# Editing a nanobody against a ribonuclease P protein

This site asks a binder to cover greasy side chains while satisfying the exposed backbone and charged groups beside them. The target is the ribonuclease P protein component from a Patescibacteria bacterium, and the binder is a nanobody. All structures and binding outcomes here are computed predictions, with no assay behind them.

Target sequence: MLPKKNRISRALFPLIITNNQTNHSLNMYMRVARLYSDETKNNTEESRFSFVIPKKAVKKAVSRNKLQREGYNIIQKNLTNIKQGYLIGFFFKKNISNISKAEIENEIIFLLNKARLFKLTQSSLGFRPPNHLEVKPPSGEITK

Starting nanobody: EVQLVESGGGLVQAGGSLRLSCVASGIIDDDDIMAWYRQPPGNERDWVATILNTRTFYADSVKGRFTVSRDNAKNTLYLQMNSLEPEDTATYYCWDDERGIWGQGTLVTVSS

A model of the two together, with the target as the first chain:
Amino acid sequence: MLPKKNRISRALFPLIITNNQTNHSLNMYMRVARLYSDETKNNTEESRFSFVIPKKAVKKAVSRNKLQREGYNIIQKNLTNIKQGYLIGFFFKKNISNISKAEIENEIIFLLNKARLFKLTQSSLGFRPPNHLEVKPPSGEITK
Amino acid sequence: EVQLVESGGGLVQAGGSLRLSCVASGIIDDDDIMAWYRQPPGNERDWVATILNTRTFYADSVKGRFTVSRDNAKNTLYLQMNSLEPEDTATYYCWDDERGIWGQGTLVTVSS
């Protein structure tokens, strides 16, 4: 379970509602804010995360809490690879009571990568940036 | 047990200034995230300002008029409120984010 120190608290939550860039995936969107504009100070502050599941998306509180815990567990698994000094909020778009853990994880990783919030290159995380060019279509023989 | 006590509220004319204080009974330092909230009569508690280390953040409605600061040697959080408007009338609360505690509040009334 993600430690409380890595969660966005009451006094920090307003910061991700204003002055943020938003990235979208199928079932959620992500808002990001920097804690410091000075990169060296940013490196001294751990990133913090929140998962917001609105009542209209998932009616039962126990179901919302389960999804939130799943989100925190996914972040904890990746925490050492995520850049420090950010507030990162994930907001669920619609009823996702049937969404799998794998789908949630794939979307979180996609959003973090799109916002360039990983410390390492995307190839080490299973993504292939366009500049690699080593990925080819299946069987080149069919094309001829 | 750590407690927060706000003071400095009162009645002030529009355009005036007040300085609110929030004294903590325990030690606070730059790593503690602290904030001011306000609750207008009959309304929900609204965020006003947050201080984190050396950085300060403000609700749009108070930017340029309010300044949050702290004096760690005195375990005190401040809110300097300038150019007060009747809409600033509320009970102002100090919030210690690390400990998850509220102060008792101090009433600010701004008359036109």

Numbering is sequential along each chain, without an antibody scheme. The site includes the target's helical Arg10, Ala11, Leu12, Pro14 and Leu15, plus Ser9, Leu35, Tyr36 and Glu45 in loops. Each variant is built on the incumbent, the best design so far, and compared with it.

## Isoleucine 33 to proline, glutamate 98 to alanine

The binder's Ile33, in CDR1, rests on target Leu12, while Glu98, in CDR3, has no steady contact. With these edits, the binder likely ranks above the starting design and becomes the incumbent.

Pro33 keeps the Leu12 contact, and Ala98 stays free. The binder's Ala35 and Trp95 now pack against target Ala11, and its Asn53 hydrogen-bonds to target Glu45. Proline may stiffen CDR1 helpfully, but neither edit is tested alone.

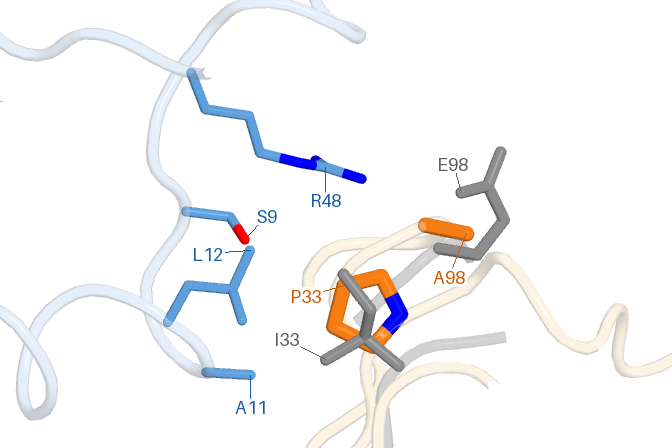
Isoleucine 33 to proline and glutamate 98 to alanine near target Ala11 and Leu12, with old side chains gray, new ones orange and target residues blue. Each close-up shows one of several predicted models, with close polar atoms joined by dashes; the text goes by what most predictions agree on, which may be fewer bonds.

## Threonine 50 to lysine, arginine 55 to lysine

In CDR2, Thr50 packs on target Ala11 and hydrogen-bonds to its backbone. Arg55 bonds to the backbone of target Leu35 and lies against Tyr36. Together, the lysines give a predicted affinity that is severely compromised.

No reliable pose emerges. A long, charged lysine may not fit threonine's snug position, though either edit could be responsible.

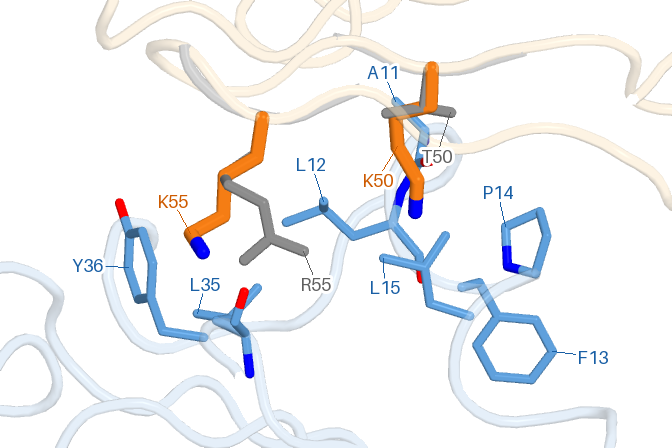
Lysines 50 and 55 overlaid on the earlier pose, near target Ala11, Leu35 and Tyr36.

## Asparagine 53 to aspartate, aspartate 97 to glycine

Asn53, in CDR2, hydrogen-bonds to target Glu45. Asp97, in CDR3, bonds to target Ser9 and the backbone of Arg10 and Ala11. This variant's affinity probably sinks far below the incumbent's.

Its placement is uncertain. Glycine removes a carboxylate well suited to accepting hydrogen bonds, and Asp53 would face a like charge in Glu45.

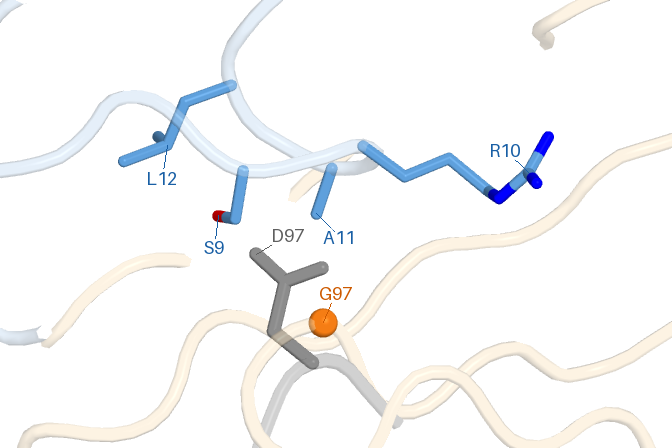
Aspartate 97 to glycine overlaid on the earlier pose, beside target Ser9, Arg10 and Ala11.

## Asparagine 53 to phenylalanine, aspartate 97 to leucine

The same polar residues, facing target Glu45 and the Ser9 to Ala11 stretch, become hydrophobic. The likely effect is that binding gets much weaker.

Again the binder finds no dependable position. Neither new side chain can hydrogen-bond. Losing Asp97 is a plausible cause in both variants, although position 53 changes each time too.

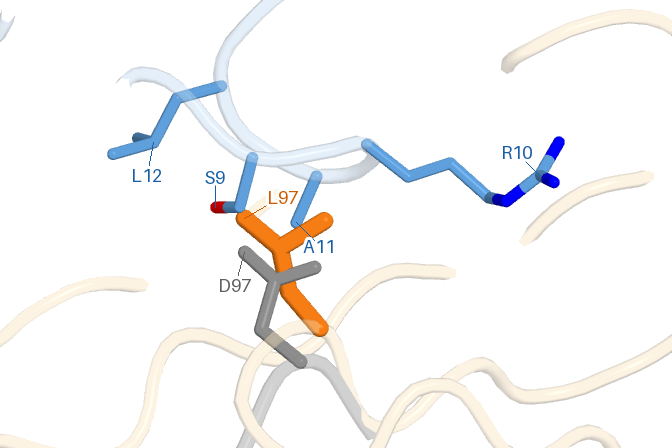
Aspartate 97 to leucine overlaid on the earlier pose, beside target Ser9, Arg10 and Ala11.

## Proline 33 to arginine, methionine 34 to phenylalanine

In CDR1, Pro33 sits on target Leu12 and Met34 grazes Ala11. With these edits, the binder likely ranks far below the incumbent.

The complex cannot be modelled with confidence. Arginine brings charge to a hydrophobic contact, and phenylalanine may disturb the nanobody's own packing.

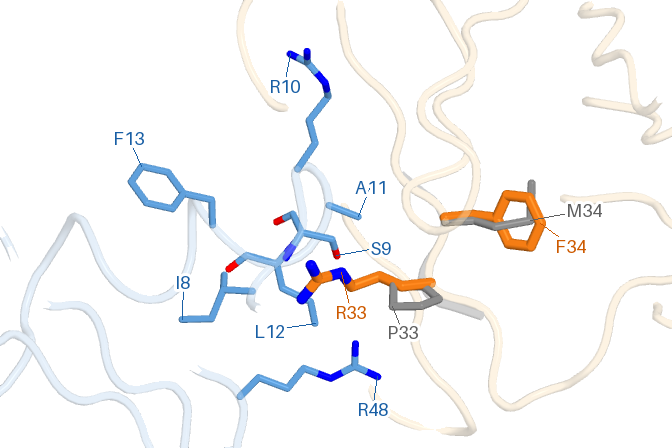
Arginine 33 and phenylalanine 34 overlaid on the earlier pose, near target Ala11 and Leu12.

## Proline 33 to glutamate, threonine 50 to valine

Pro33 covers target Leu12, and Thr50 bonds to the Ala11 backbone. Introduced together, these edits leave the computed affinity badly compromised.

No convincing pose remains. Valine keeps threonine's shape but lacks its hydroxyl, and glutamate, like arginine, may be a poor neighbour for Leu12.

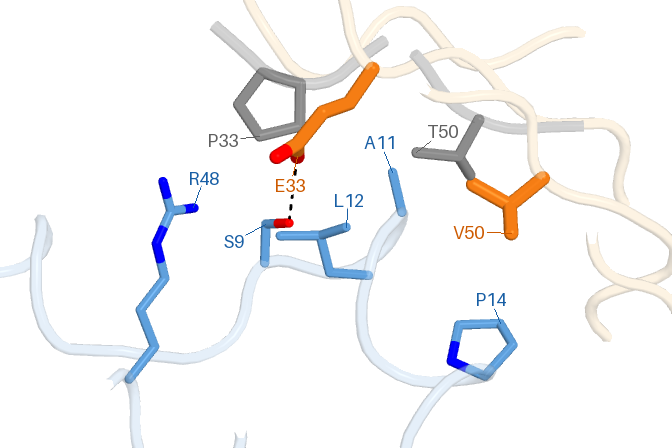
Proline 33 to glutamate and threonine 50 to valine, near target Ala11, Leu12 and Pro14.

## Arginine 55 to lysine, phenylalanine 57 to arginine

Arg55 contacts target Leu35 and Tyr36, while Phe57, also in CDR2, packs on Leu15. The variant's affinity probably falls far below the incumbent's.

The binding geometry is unresolved. A charged group would cover Leu15 poorly compared with an aromatic ring, but Lys55 may share the blame.

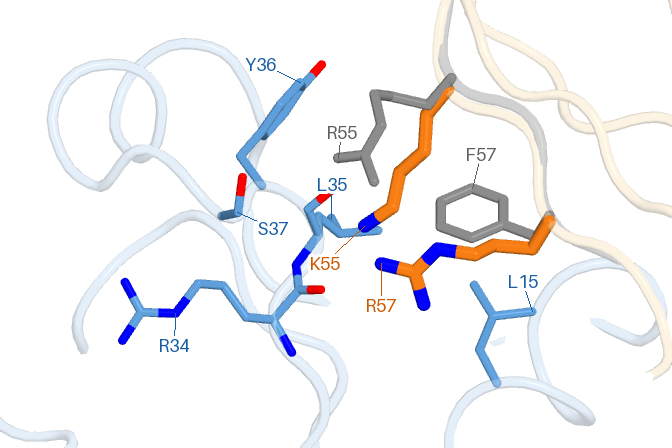
Lysine 55 and arginine 57 overlaid on the earlier pose, near target Leu15, Leu35 and Tyr36.

## Leucine 52 to threonine, arginine 55 to lysine

Leu52, in CDR2, lies against target Leu35 and Glu45, and Arg55 meets Leu35 and Tyr36. The expected effect is much weaker binding.

The binder shifts, Thr52 only brushes target Leu12, and Lys55 only brushes Ser37. Asn53 loses its bond to target Glu45. CDR2 appears to lose its hold on Leu35 and Tyr36, so keeping a positive charge at 55 is not enough here.

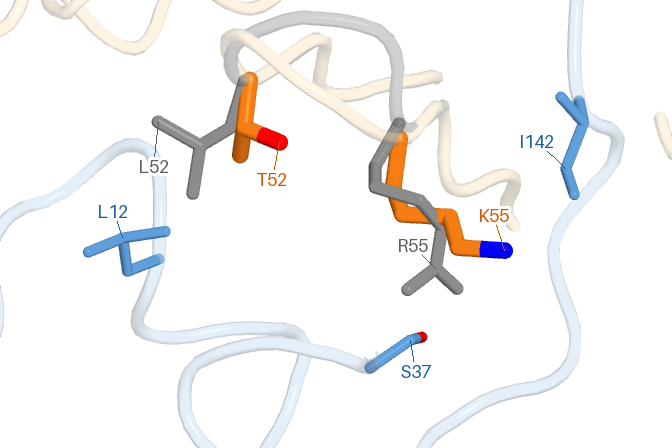
Leucine 52 to threonine and arginine 55 to lysine near target Leu12 and Ser37, with the old binder overlaid on the new pose.

## Asparagine 53 to lysine, arginine 55 to leucine

Asn53 hydrogen-bonds to target Glu45, and Arg55 bonds to the Leu35 backbone while lying on Tyr36. With these edits, the binder likely ranks above the incumbent, which it replaces.

Lys53 packs against Glu45 and forms a salt bridge with it. Leu55 packs on both Leu35 and Tyr36, and the binder's Pro33 gains contact with target Ala11. Opposite charges pair and hydrophobic surfaces meet, so both edits plausibly help, though their shares are unknown. Arg55's hydrogen bond appears dispensable.

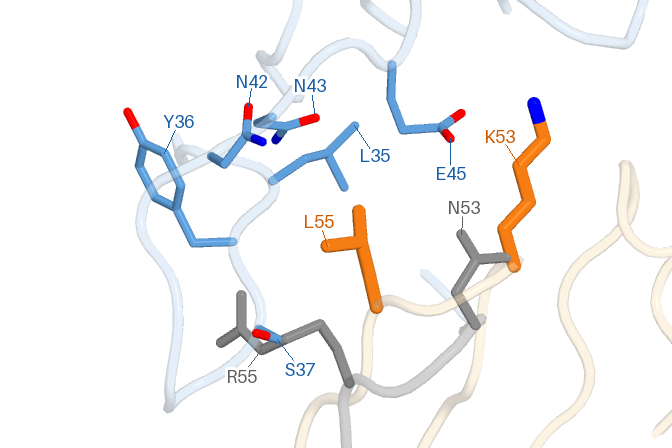
Asparagine 53 to lysine and arginine 55 to leucine, beside target Leu35, Tyr36 and Glu45.

## Threonine 56 to isoleucine, glycine 100 to glutamate

Neither Thr56 in CDR2 nor Gly100 in CDR3 holds a steady contact. These edits give a predicted affinity that is conserved, and the incumbent stays.

Ile56 remains free and Glu100 merely grazes target Lys4, so the interface hardly changes.

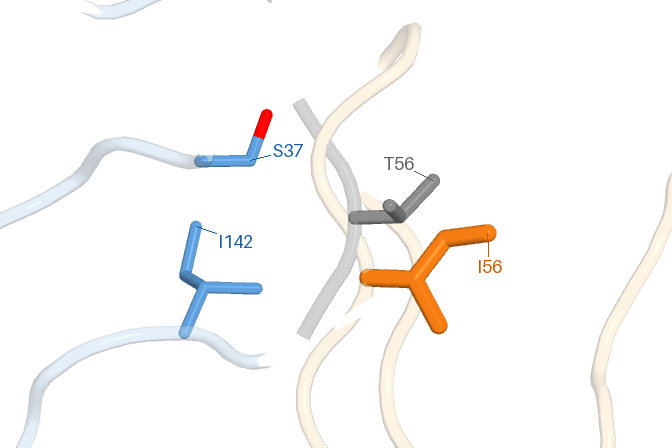
Threonine 56 to isoleucine, with target Ser37 and Ile142.

## Threonine 54 to serine, threonine 56 to isoleucine

Both CDR2 threonines lack lasting contact with the target. The variant's affinity probably stays level with the incumbent's, and it is not adopted.

Neither replacement engages the target, which suggests these positions have some freedom.

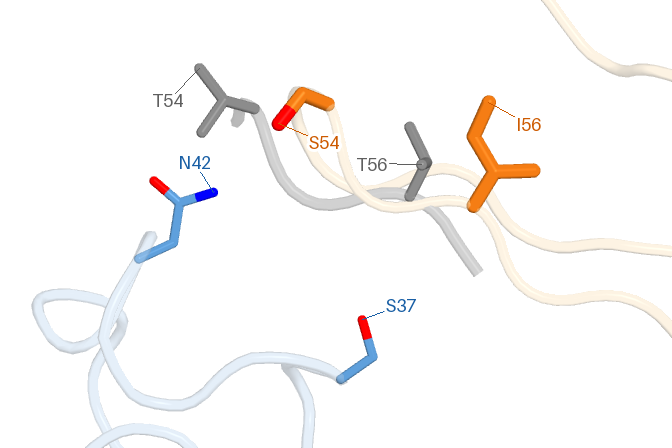
Threonine 54 to serine and threonine 56 to isoleucine, with target Ser37 and Asn42.

## Threonine 54 to serine, glycine 100 to glutamate

Thr54 and Gly100 have no steady partners on the target. Binding likely gets neither stronger nor weaker, so the incumbent remains.

Ser54 stays free, while Glu100 now forms a salt bridge with target Lys4. An exposed ion pair competes with water and may be worth little.

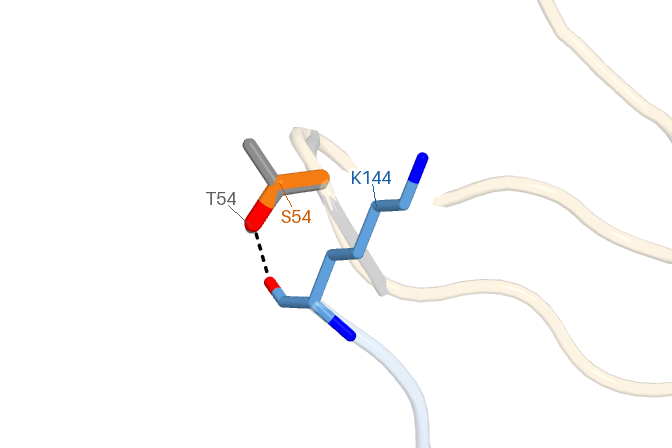
Threonine 54 to serine with target Lys144, the old binder overlaid on the new pose.

## Phenylalanine 57 to glycine, tyrosine 58 to phenylalanine

Phe57 covers target Leu15, while its CDR2 neighbour Tyr58 has no steady contact. With these edits, the binder likely ranks below the incumbent.

Gly57 scarcely reaches Leu15, and Phe58 stays uninvolved. Lost hydrophobic packing at 57 is the simplest explanation.

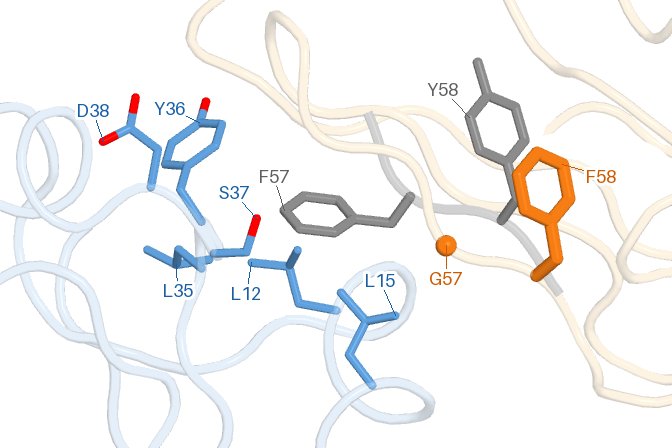
Phenylalanine 57 to glycine and tyrosine 58 to phenylalanine, near target Leu15, Leu35 and Tyr36.

## Phenylalanine 57 to glycine, alanine 98 to serine

Phe57 rests on target Leu15, and Ala98 now lightly touches Lys4. Together, the edits give a modelled affinity that is compromised.

Both new residues touch those partners only faintly. The pose moves, costing the packing of Pro33 on target Ala11 and of Asp97 on target Ser9. A second decline with Gly57 strengthens the case that the ring matters.

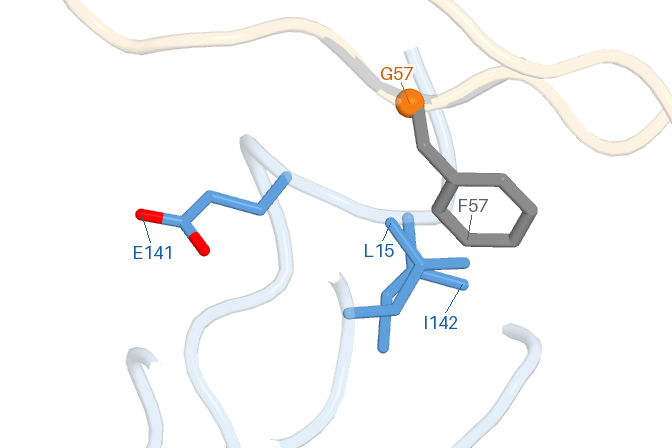
Phenylalanine 57 to glycine near target Leu15, with the old binder overlaid on the new pose.

## Leucine 55 to threonine, phenylalanine 57 to isoleucine

Leu55 packs on target Leu35 and Tyr36, and Phe57 on Leu15. This variant's affinity probably sinks far below the incumbent's.

Ile57 still covers Leu15, but Thr55 only skims target Tyr36 and Ser37. The binder shifts: its Leu52 picks up Tyr36, while Trp47 loses Leu15 and Asp97 stops packing on Ser9. Threonine may be too short and polar, and isoleucine may seat the binder differently from a ring.

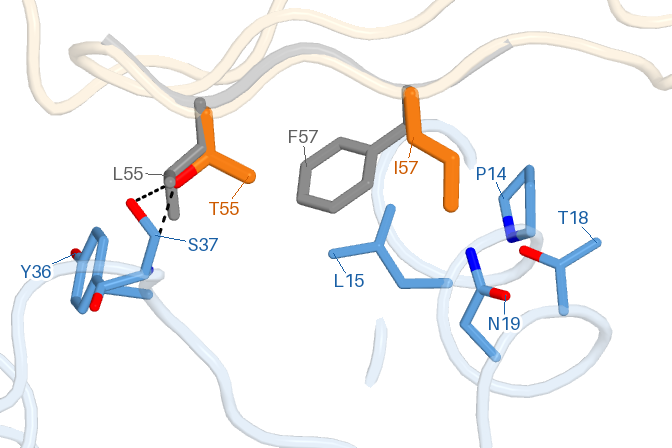
Leucine 55 to threonine and phenylalanine 57 to isoleucine near target Leu15 and Tyr36, with the old binder overlaid on the new pose.

## Leucine 55 to serine, threonine 56 to glutamine

Leu55 spans target Leu35 and Tyr36, while Thr56 has no steady partner. The likely effect is that binding gets weaker.

Ser55 makes only slight contact with Tyr36, and Gln56 stays free. Since position 56 tolerates isoleucine, the lost leucine packing is the likelier cause.

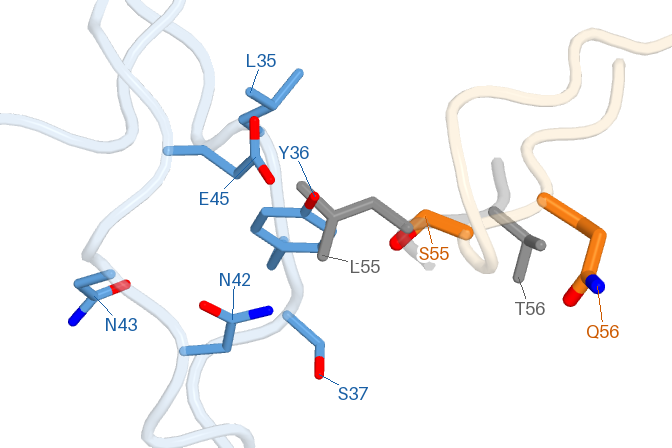
Leucine 55 to serine and threonine 56 to glutamine, near target Leu35 and Tyr36.

## Leucine 52 to lysine, tyrosine 58 to leucine

In this incumbent, Leu52 only grazes target Leu12, Leu35, Glu45 and Arg48, and Tyr58 has no steady contact. With these edits, the binder likely ranks alongside the incumbent, which is kept.

Lys52 forms a salt bridge with Glu45 but approaches positively charged Arg48, while Leu58 stays free. The pose shifts: the binder's Leu55 gains Glu45, its Asp31 nears that like charge, and Pro33 loses target Ala11. Gains and penalties may cancel.

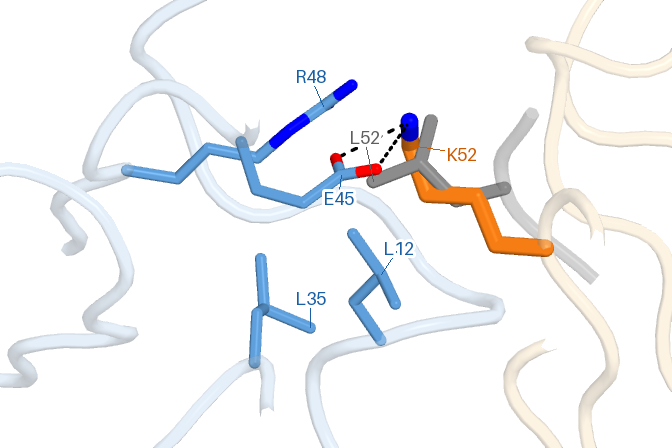
Leucine 52 to lysine, among target Leu12, Leu35, Glu45 and Arg48.

## The resulting design and what the target wants

The best design carries isoleucine 33 to proline, asparagine 53 to lysine, arginine 55 to leucine and glutamate 98 to alanine. It is predicted to bind far better than the start, with moderate confidence in its interface.

Final nanobody: EVQLVESGGGLVQAGGSLRLSCVASGIIDDDDPMAWYRQPPGNERDWVATILKTLTFYADSVKGRFTVSRDNAKNTLYLQMNSLEPEDTATYYCWDDARGIWGQGTLVTVSS

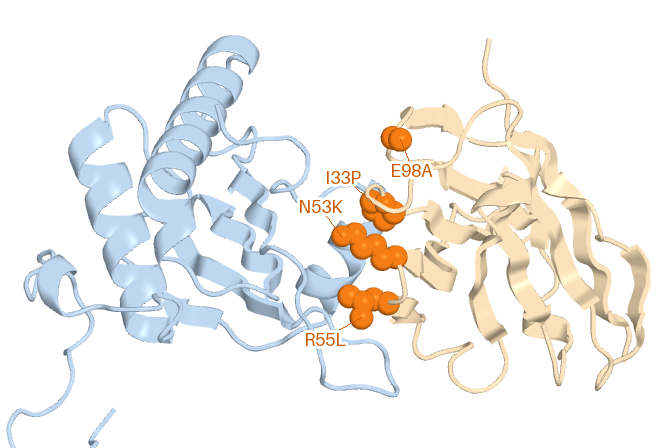
The final complex, with the target pale blue, the binder pale orange and side chains that differ from the start as orange spheres.

The predictions favor hydrophobic cover at three places: Pro33 on target Ala11 and Leu12, Leu55 on target Leu35 and Tyr36, and Phe57 on target Leu15. They also favor Lys53 opposite target Glu45, and keeping Asp97 and Thr50 for hydrogen bonds to target Ser9 and the Ala11 backbone. The binder's Tyr37, Trp95 and Trp102 surround target Arg10, and its Trp47 covers Pro14 and Leu15, but these aromatics are never edited.

The predictions argue against charge at binder position 33, lysine or small polar residues at 55, glycine or arginine at 57, and replacing Thr50 or Asp97. All of this evidence comes from paired edits. Positions 54, 56, 58 and 100 look tolerant, and extra salt bridges from 52 or 100 bring no predicted gain.